# Substitutions in a minibinder against a Paraburkholderia ArsR/SmtB protein

A tryptophan on a helix near the target's N-terminus was the most distinctive residue of this site, which also took in phenylalanines, leucines and several charged side chains. The target was an ArsR/SmtB family transcription factor, or possibly one domain of it, from an unclassified Paraburkholderia.

Target sequence: MRTQFAESIPVEWDRFANVFSAMGDSYRQRIMLFFEPGERLTIKQIVDWLPLSRTATIHHIRVLQGAGLLDAKKEGRDVYLTANKSLLIDALDTTARYAEEVL

Starting minibinder: MKTLSRRELRLLPLFKFLPFAFSFLPSIFSSSEDSGDASKISEEEREMIRRSIEIMREIEKMLREN

Predicted starting complex, target first:
């Protein structure tokens, strides 16, 4: 019997687990790096820059959105994406601080 | 086609390490058992944690500096 112990993962790990899972793919890493500070990008721009199908690229975008790393806003007929660098920085800082305490 | 800047190219190797680090860190944390666990993080595990911290801090620093 594998225990129910794994159900009680500390809240901070759950909170950032989606962020780090989303960053675990090389194309999603590239998508996040496409954004200059304060820059908005369209889905079409990202699709055009990756060697993936449009469907595969949109899947990656949705994974990043689900983790909170990309935000989408519809402005008129267009959808623009922005990168939430602050969330990634916060996840890294919080996790590093926790890891330092375990040492 | 968009080319990555010099700064972005420096970040890619660090980002590639993240899946390993985060797979490893939660495993160490959740490996503690009810009483009677082998107990302490091994020196090898401590070194992996130190390296993971170093990488996370480097990525954080680069993200803050633009």
């Amino acid at each position: 019997m594998r225990t129910q112990f794994a159900e009680s993962i500390p809240v901070e790990w759950d909170r950032f687990a989606n962020v780090f899972s989303a960053m675990g793919d090389s194309y999603r890493q590239r998508i996040m790096l496409f954004f200059e500070p304060g820059e908005r990008l369209t889905i079409k721009q990202i699709v055009d820059w990756l060697p993936l199908s449009r469907t595969a690229t949109i899947h990656h975008i949705r994974v990043l959105q689900g983790a909170g790393l990309l935000d989408a806003k519809k402005e008129g007929r267009d959808v623009y994406l922005t990168a939430n660098k602050s969330l990634l920085i916060d996840a890294l800082d919080t996790t590093a601080r926790y890891a330092e305490e375990v040492l | 086609m968009k080319t990555l800047s010099r700064r972005e190219l420096r970040l890619l190797p660090l980002f590639k390490f993240l899946p390993f680090a985060f797979s490893f860190l939660p495993s160490i944390f959740s490996s503690s058992e009810d009483s009677g666990d082998a107990s302490k993080i091994s020196e090898e595990e401590r070194e992996m944690i130190r390296r993971s911290i170093e990488i996370m801090r480097e990525i954080e620093k680069m993200l803050r500096e633009n």

All structures here were computed, and the effect of each sequence change was inferred from those predictions, with nothing measured.

The 66-residue binder had two helices. The first lay across target L33, F20 and W13, and the second followed the target's C-terminal helix from L88 onward. A script chose the substitutions, and each trial was built on and compared with the incumbent, the best design so far.

## Trial 1: D37G+M56F

Binder D37 sat in a loop with no lasting target contact, while M56, in the second helix, rested on target L92, T95 and A96. The variant was neither a better nor a poorer predicted binder and was dropped. F56 gave up target A96 and reached F20, so this hydrophobic patch apparently had room for a ring without rewarding it.

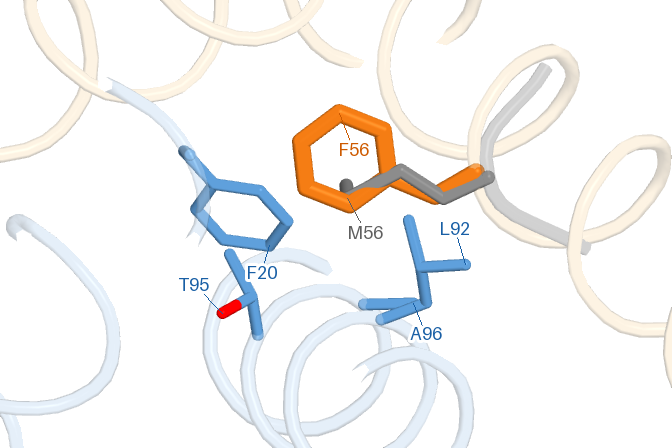
M56F beside target F20, L92, T95 and A96, with the old side chain gray, the new one orange and target residues blue. These views use one predicted model apiece and draw its polar contacts as dashes; some don't hold up in repeat predictions, and the text doesn't count them.

## Trial 2: E8W+L11F+E60H

Binder E8 and L11, in the first helix, both touched target L33, and E60, in the second, lay against target L92 and D93. A far poorer predicted binder resulted. The model could not place it reliably, leaving no contacts to interpret. Two aromatic rings may have crowded target L33, but H60 could also have been responsible.

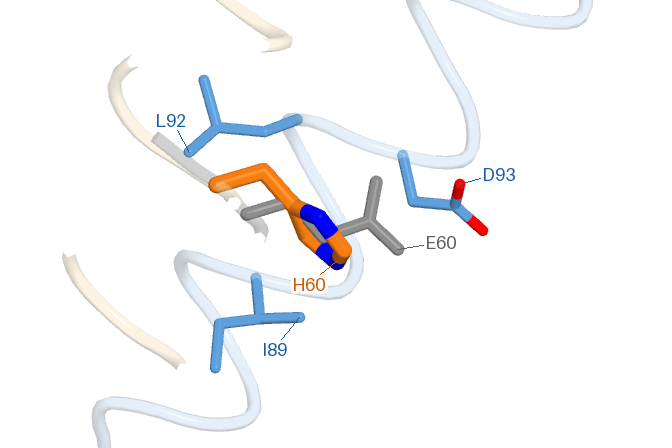
E60H near target I89, L92 and D93.

## Trial 3: K16R

Binder K16, in the first helix, only grazed target Q29. With arginine there, the design was a comparable predicted binder, and the incumbent stayed. R16 kept both the charge and the glancing contact, which probably explains the indifference.

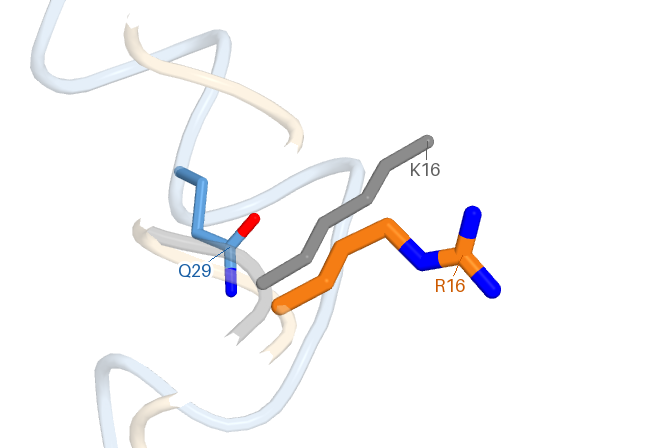
K16R near target Q29.

## Trial 4: M1S+L4F

In the binder's N-terminal loop, M1 brushed target W49 and L4 leaned on target F34. This pair gave an equivalent predicted binder and was set aside. S1 still brushed W49, while F4 spread across target R30, L33 and F34. Wider coverage at this edge seemed to add little.

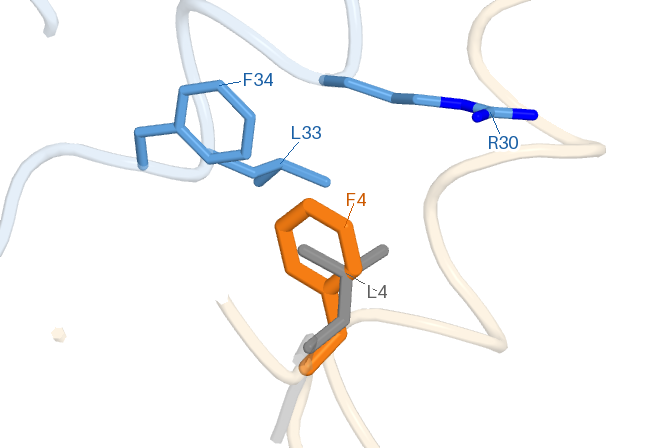
L4F with target R30, L33 and F34.

## Trial 5: L9R+P19E+D37G

Binder P19, in the first helix, sat against target G24, whereas L9 and D37 had no consistent partners. Again the predicted binder was about as good as the incumbent, which remained. E19 kept the contact with target G24, and R9 and G37 stayed off the interface, so the new side chains apparently had little to engage.

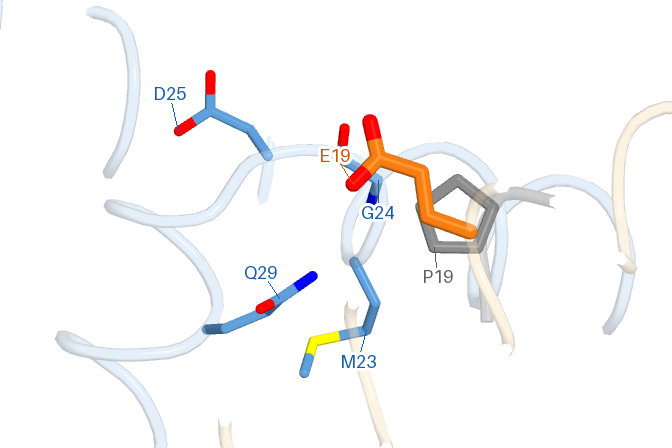
P19E near target M23, G24, D25 and Q29.

## Trial 6: M1S+E8K+E33Q

Binder E8 touched target L33 but also lay near the like charge of target E36. Binder M1 skimmed target W49, and E33, at the far end of the first helix, had no stable contact. Together the substitutions made a better predicted binder, which became the incumbent.

K8 kept the L33 contact, hydrogen-bonded to that residue's backbone and formed a salt bridge with target E36, although it also approached target K85. Binder Q33 hydrogen-bonded to target S8, and S1 behaved much as before. Turning repulsion into attraction at position 8 is a plausible reason, but no substitution here was tested alone.

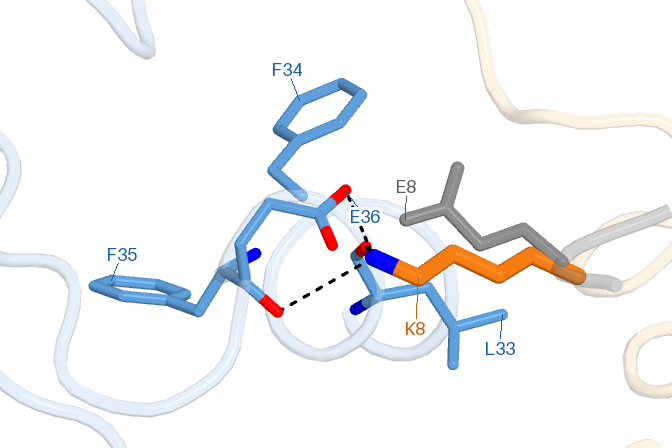
E8K beside target L33, F34, F35 and E36.

## Trial 7: F29L+Q33T

Late in the first helix, binder F29 lay on target Y98, and Q33 hydrogen-bonded to target S8. The variant proved a similar predicted binder and was not kept. L29 touched target W13, Y98 and V102, while T33 lost the hydrogen bond. Either that bond mattered little or the leucine made up for it.

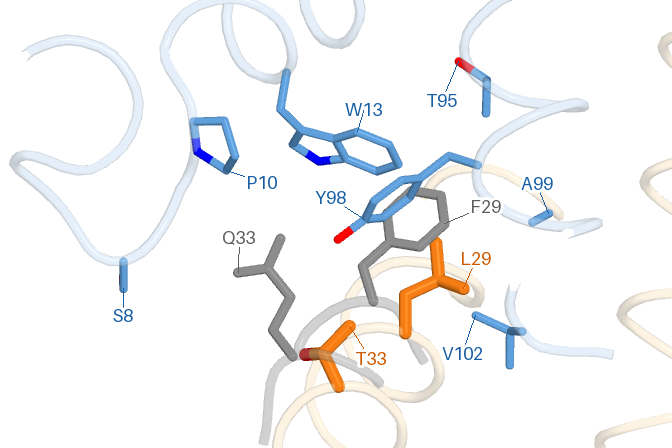
F29L and Q33T near target S8, W13, Y98 and V102.

## Trial 8: L4V+L12Q+S30E

Binder L4 covered target R30, L33 and F34. In the first helix, binder L12 met target Q29, R30 and L33, and binder S30 touched target F5. The predicted binder was no better or poorer, so the incumbent held.

Q12 hydrogen-bonded to target Q29, R30 and the S26 backbone. Meanwhile binder V4 lost target R30, E30 lost target F5, and F15 slipped off target L33. The new polar bonds may only have offset those losses and the cost of shedding water.

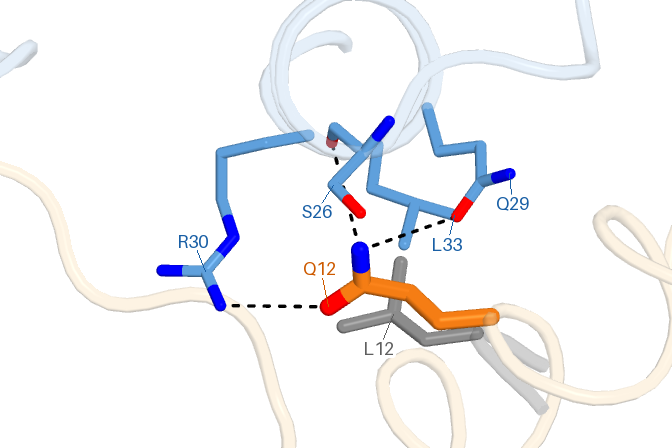
L12Q among target S26, Q29, R30 and L33.

## Trial 9: S32E+I49V+R50L

Binder S32 had no regular partner. In the second helix, I49 touched target A99 and L103, and R50 also met L103. These changes left an essentially unchanged predicted binder and were discarded. V49 and L50 kept the same partners, and E32 just reached target V102. The target's C-terminus seemed content with several kinds of aliphatic surface.

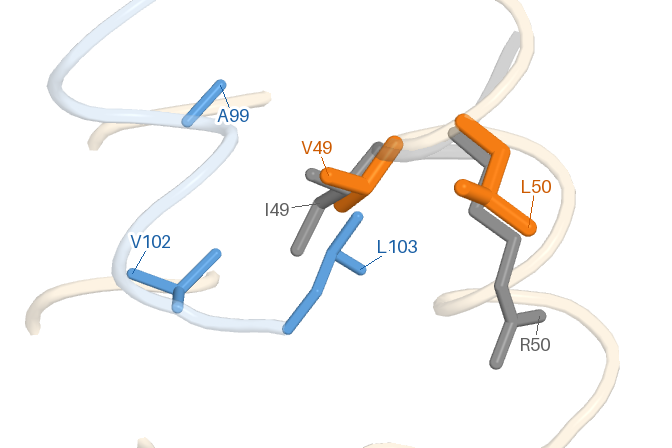
I49V and R50L beside target A99, V102 and L103.

## Trial 10: P26V

Binder P26, within the first helix, lay against target W13. This single substitution produced a far better predicted binder and the new incumbent. V26 also touched W13, while binder F29 gained target A99 and M56 lost target A96.

Such small contact changes hardly explain the gain. Proline lacks the amide hydrogen that a helix uses for backbone bonding, so valine may have steadied this segment while remaining hydrophobic against the tryptophan. The benefit was probably specific to this spot, since replacing binder P19 in trial 5 had brought none.

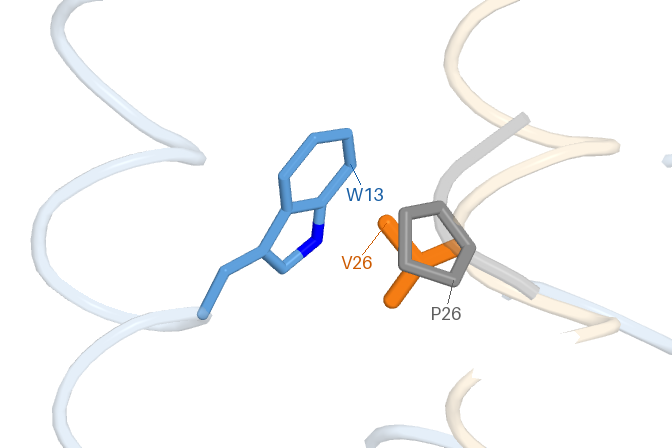
P26V against target W13.

## Trial 11: K8Q+Q33R

Binder K8 held its salt bridge with target E36 and its contacts with target L33, while binder Q33 by now had no steady partner. The outcome was a predicted binder level with the incumbent, which was retained.

Q8 only skimmed target L33, and binder L11 and L12 lost it. R33 lay against target S8 and hydrogen-bonded to its backbone. The arginine may have compensated, or removing the glutamate at position 8 may have mattered more than adding a salt bridge.

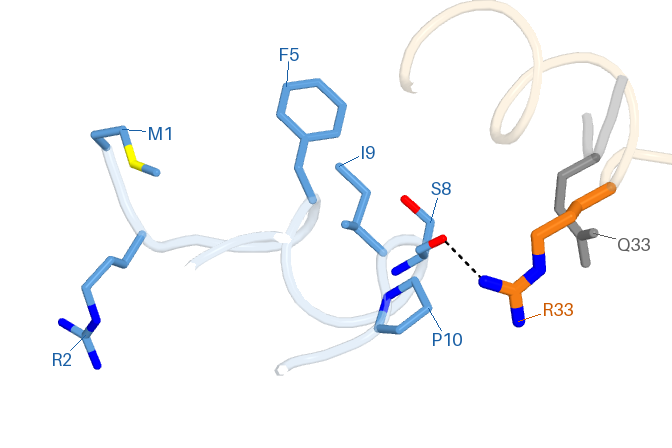
Q33R near target F5, S8, I9 and P10.

## Trial 12: F22E+A38E

Binder F22, in the middle of the first helix, nestled among target F16, A17, F20 and T95. A38, in the connecting loop, grazed target V102. The pair made a poorer predicted binder and was rejected. E22 retained only target F20, and E38 had no lasting contact. Putting a carboxylate into a largely hydrophobic pocket was the likelier cause, though it was not isolated.

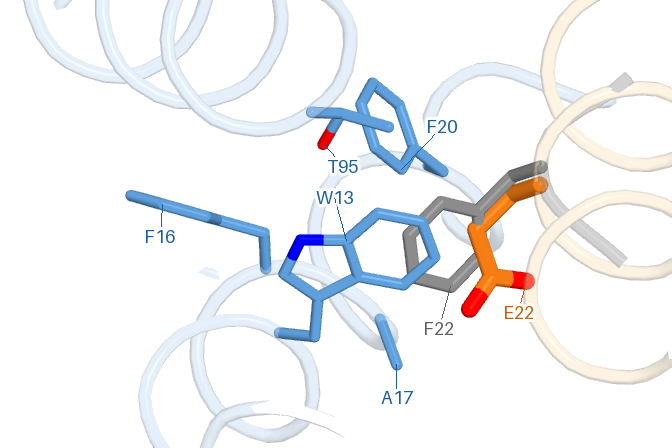
F22E among target W13, F16, A17, F20 and T95.

## Trial 13: L12Y+L63Y

Binder L12 touched target Q29, R30 and L33, and L63, late in the second helix, rested on target L88 and I89. With both tyrosines, the design was a poorer predicted binder and went no further. Y12 kept the same partners and Y63 added target K85, so lost packing does not explain it. One or both rings may have been too bulky.

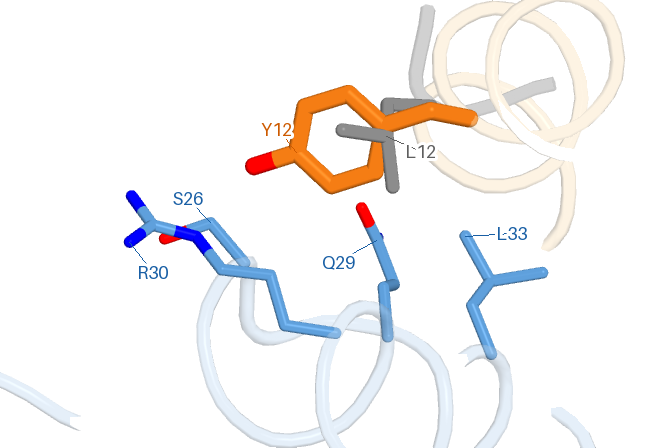
L12Y beside target S26, Q29, R30 and L33.

## Trial 14: F15Y+F29M+L63F

Binder F15 sat among target M23, Q29, L33 and L88. Binder F29 spanned target W13, Y98, A99 and V102, and L63 lay on target L88 and I89. A poorer predicted binder emerged, leaving the incumbent in place.

Y15 lost both target leucines, perhaps because its hydroxyl suited that nonpolar space badly. M29 traded target A99 and V102 for F5, and F63 reached target K85. Any of the substitutions could have contributed.

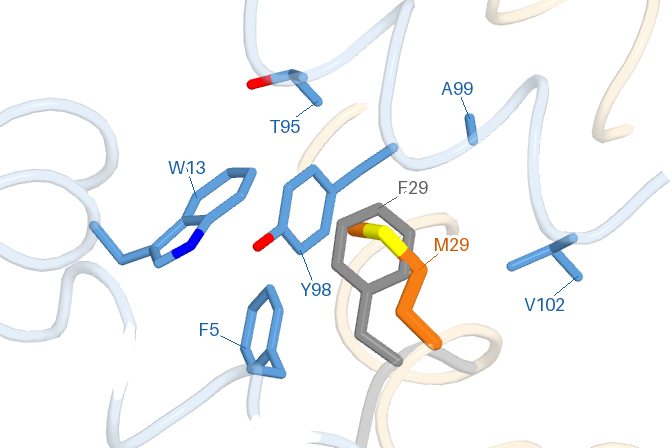
F29M near target F5, W13, Y98, A99 and V102.

## Trial 15: S30E+I49K

Binder S30 no longer had a consistent contact, and I49 touched target A99 and L103. The variant was about as good a predicted binder and was not adopted. K49 left A99 but hydrogen-bonded to the backbone of target L103, and E30 brushed target I9. Binder F29 shifted from target A99 and V102 toward I9 and P10. This end of the interface appeared able to rearrange at little cost.

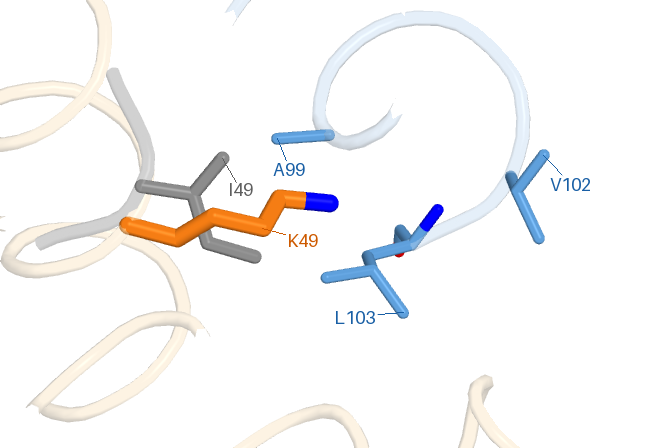
I49K beside target A99, V102 and L103.

## Trial 16: E60R+L63F

Binder E60 touched target L92 and the like-charged D93, while L63 lay on target L88 and I89. The combination was a far poorer predicted binder and was rejected.

R60 formed a salt bridge with target D93 but left L92, and binder R57 lost its own bridge to D93. F63 added target L33 and K85. Every design with a ring at position 63 had fared poorly, which suggests crowding, although each carried other substitutions. Arginine at 60 may have deepened the loss.

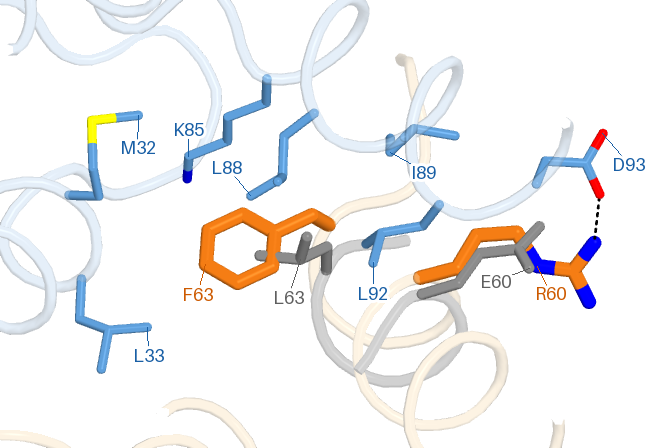
L63F and E60R near target L33, K85, L88, I89, L92 and D93.

## Trial 17: E60A

Binder E60, against target L92 and D93, was changed alone. Alanine gave an equivalent predicted binder, and the incumbent stood. A60 kept target L92, and the salt bridge to target D93 passed from binder R57 to R64. The apparent repulsion thus seemed cheap, and loss of the R57 bridge alone was unlikely to explain trial 16.

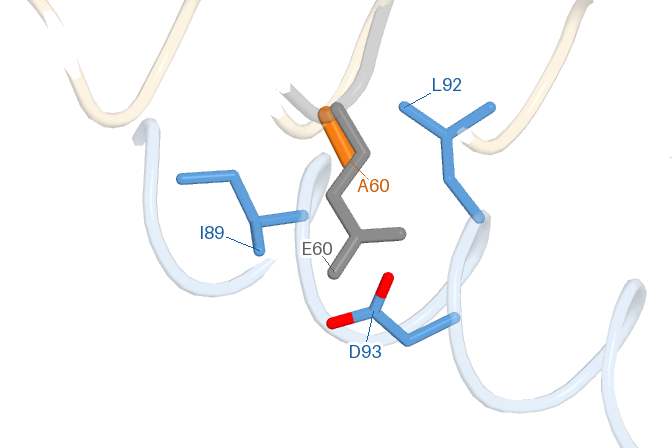
E60A near target I89, L92 and D93.

## Trial 18: I59T+N66Q

Binder I59, in the second helix, touched target L92, and the terminal N66 lay against target P37. The result was a better predicted binder, and it took over as incumbent. T59 kept the L92 contact, while Q66 left P37 and hydrogen-bonded to target K85. Glutamine's longer reach may have helped, but the threonine could share the credit.

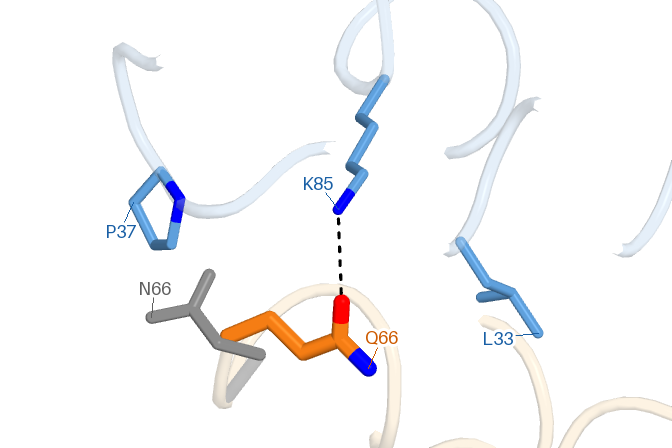
N66Q near target L33, P37 and K85.

## The overall best design

The best design carried M1S+E8K+P26V+E33Q+I59T+N66Q. It was a far better predicted binder than the start, with a confidently modelled interface.

Final sequence: SKTLSRRKLRLLPLFKFLPFAFSFLVSIFSSSQDSGDASKISEEEREMIRRSIEIMRETEKMLREQ

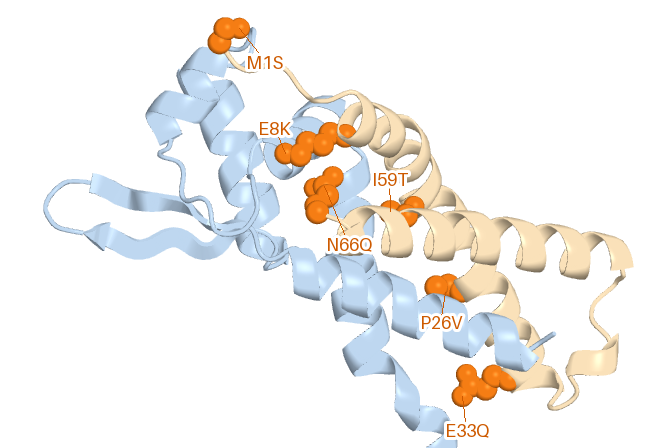
The whole final complex, with the target pale blue, the binder pale orange and side chains that differ from the start as orange spheres.

## What this target wants from a binder

The predictions favored a hydrophobic core. Binder F22 sat among target W13, F16, A17, F20 and T95, and binder F15 among target M23, Q29, L33 and L88. Binder L11, L18, F29, I53, M56 and L63 extended that surface. Valine was strongly favored over proline at binder position 26, probably for the helix's sake, since V26 had no steady target contact in the final model.

At the rim, the predictions favored lysine or glutamine at binder position 8, near target E36, and the pairing of T59 with Q66, which reached target K85. Binder R57 bridged to target D93 and E100, while positions 4, 16, 33, 49 and 50 tolerated alternatives.

On the evidence of combined substitutions, the predictions argued against a charge at binder position 22, tyrosine at 12 or 15, rings at 63, paired aromatics at 8 and 11, and histidine or arginine at 60. Extra contacts or a new salt bridge did not reliably make a better predicted binder.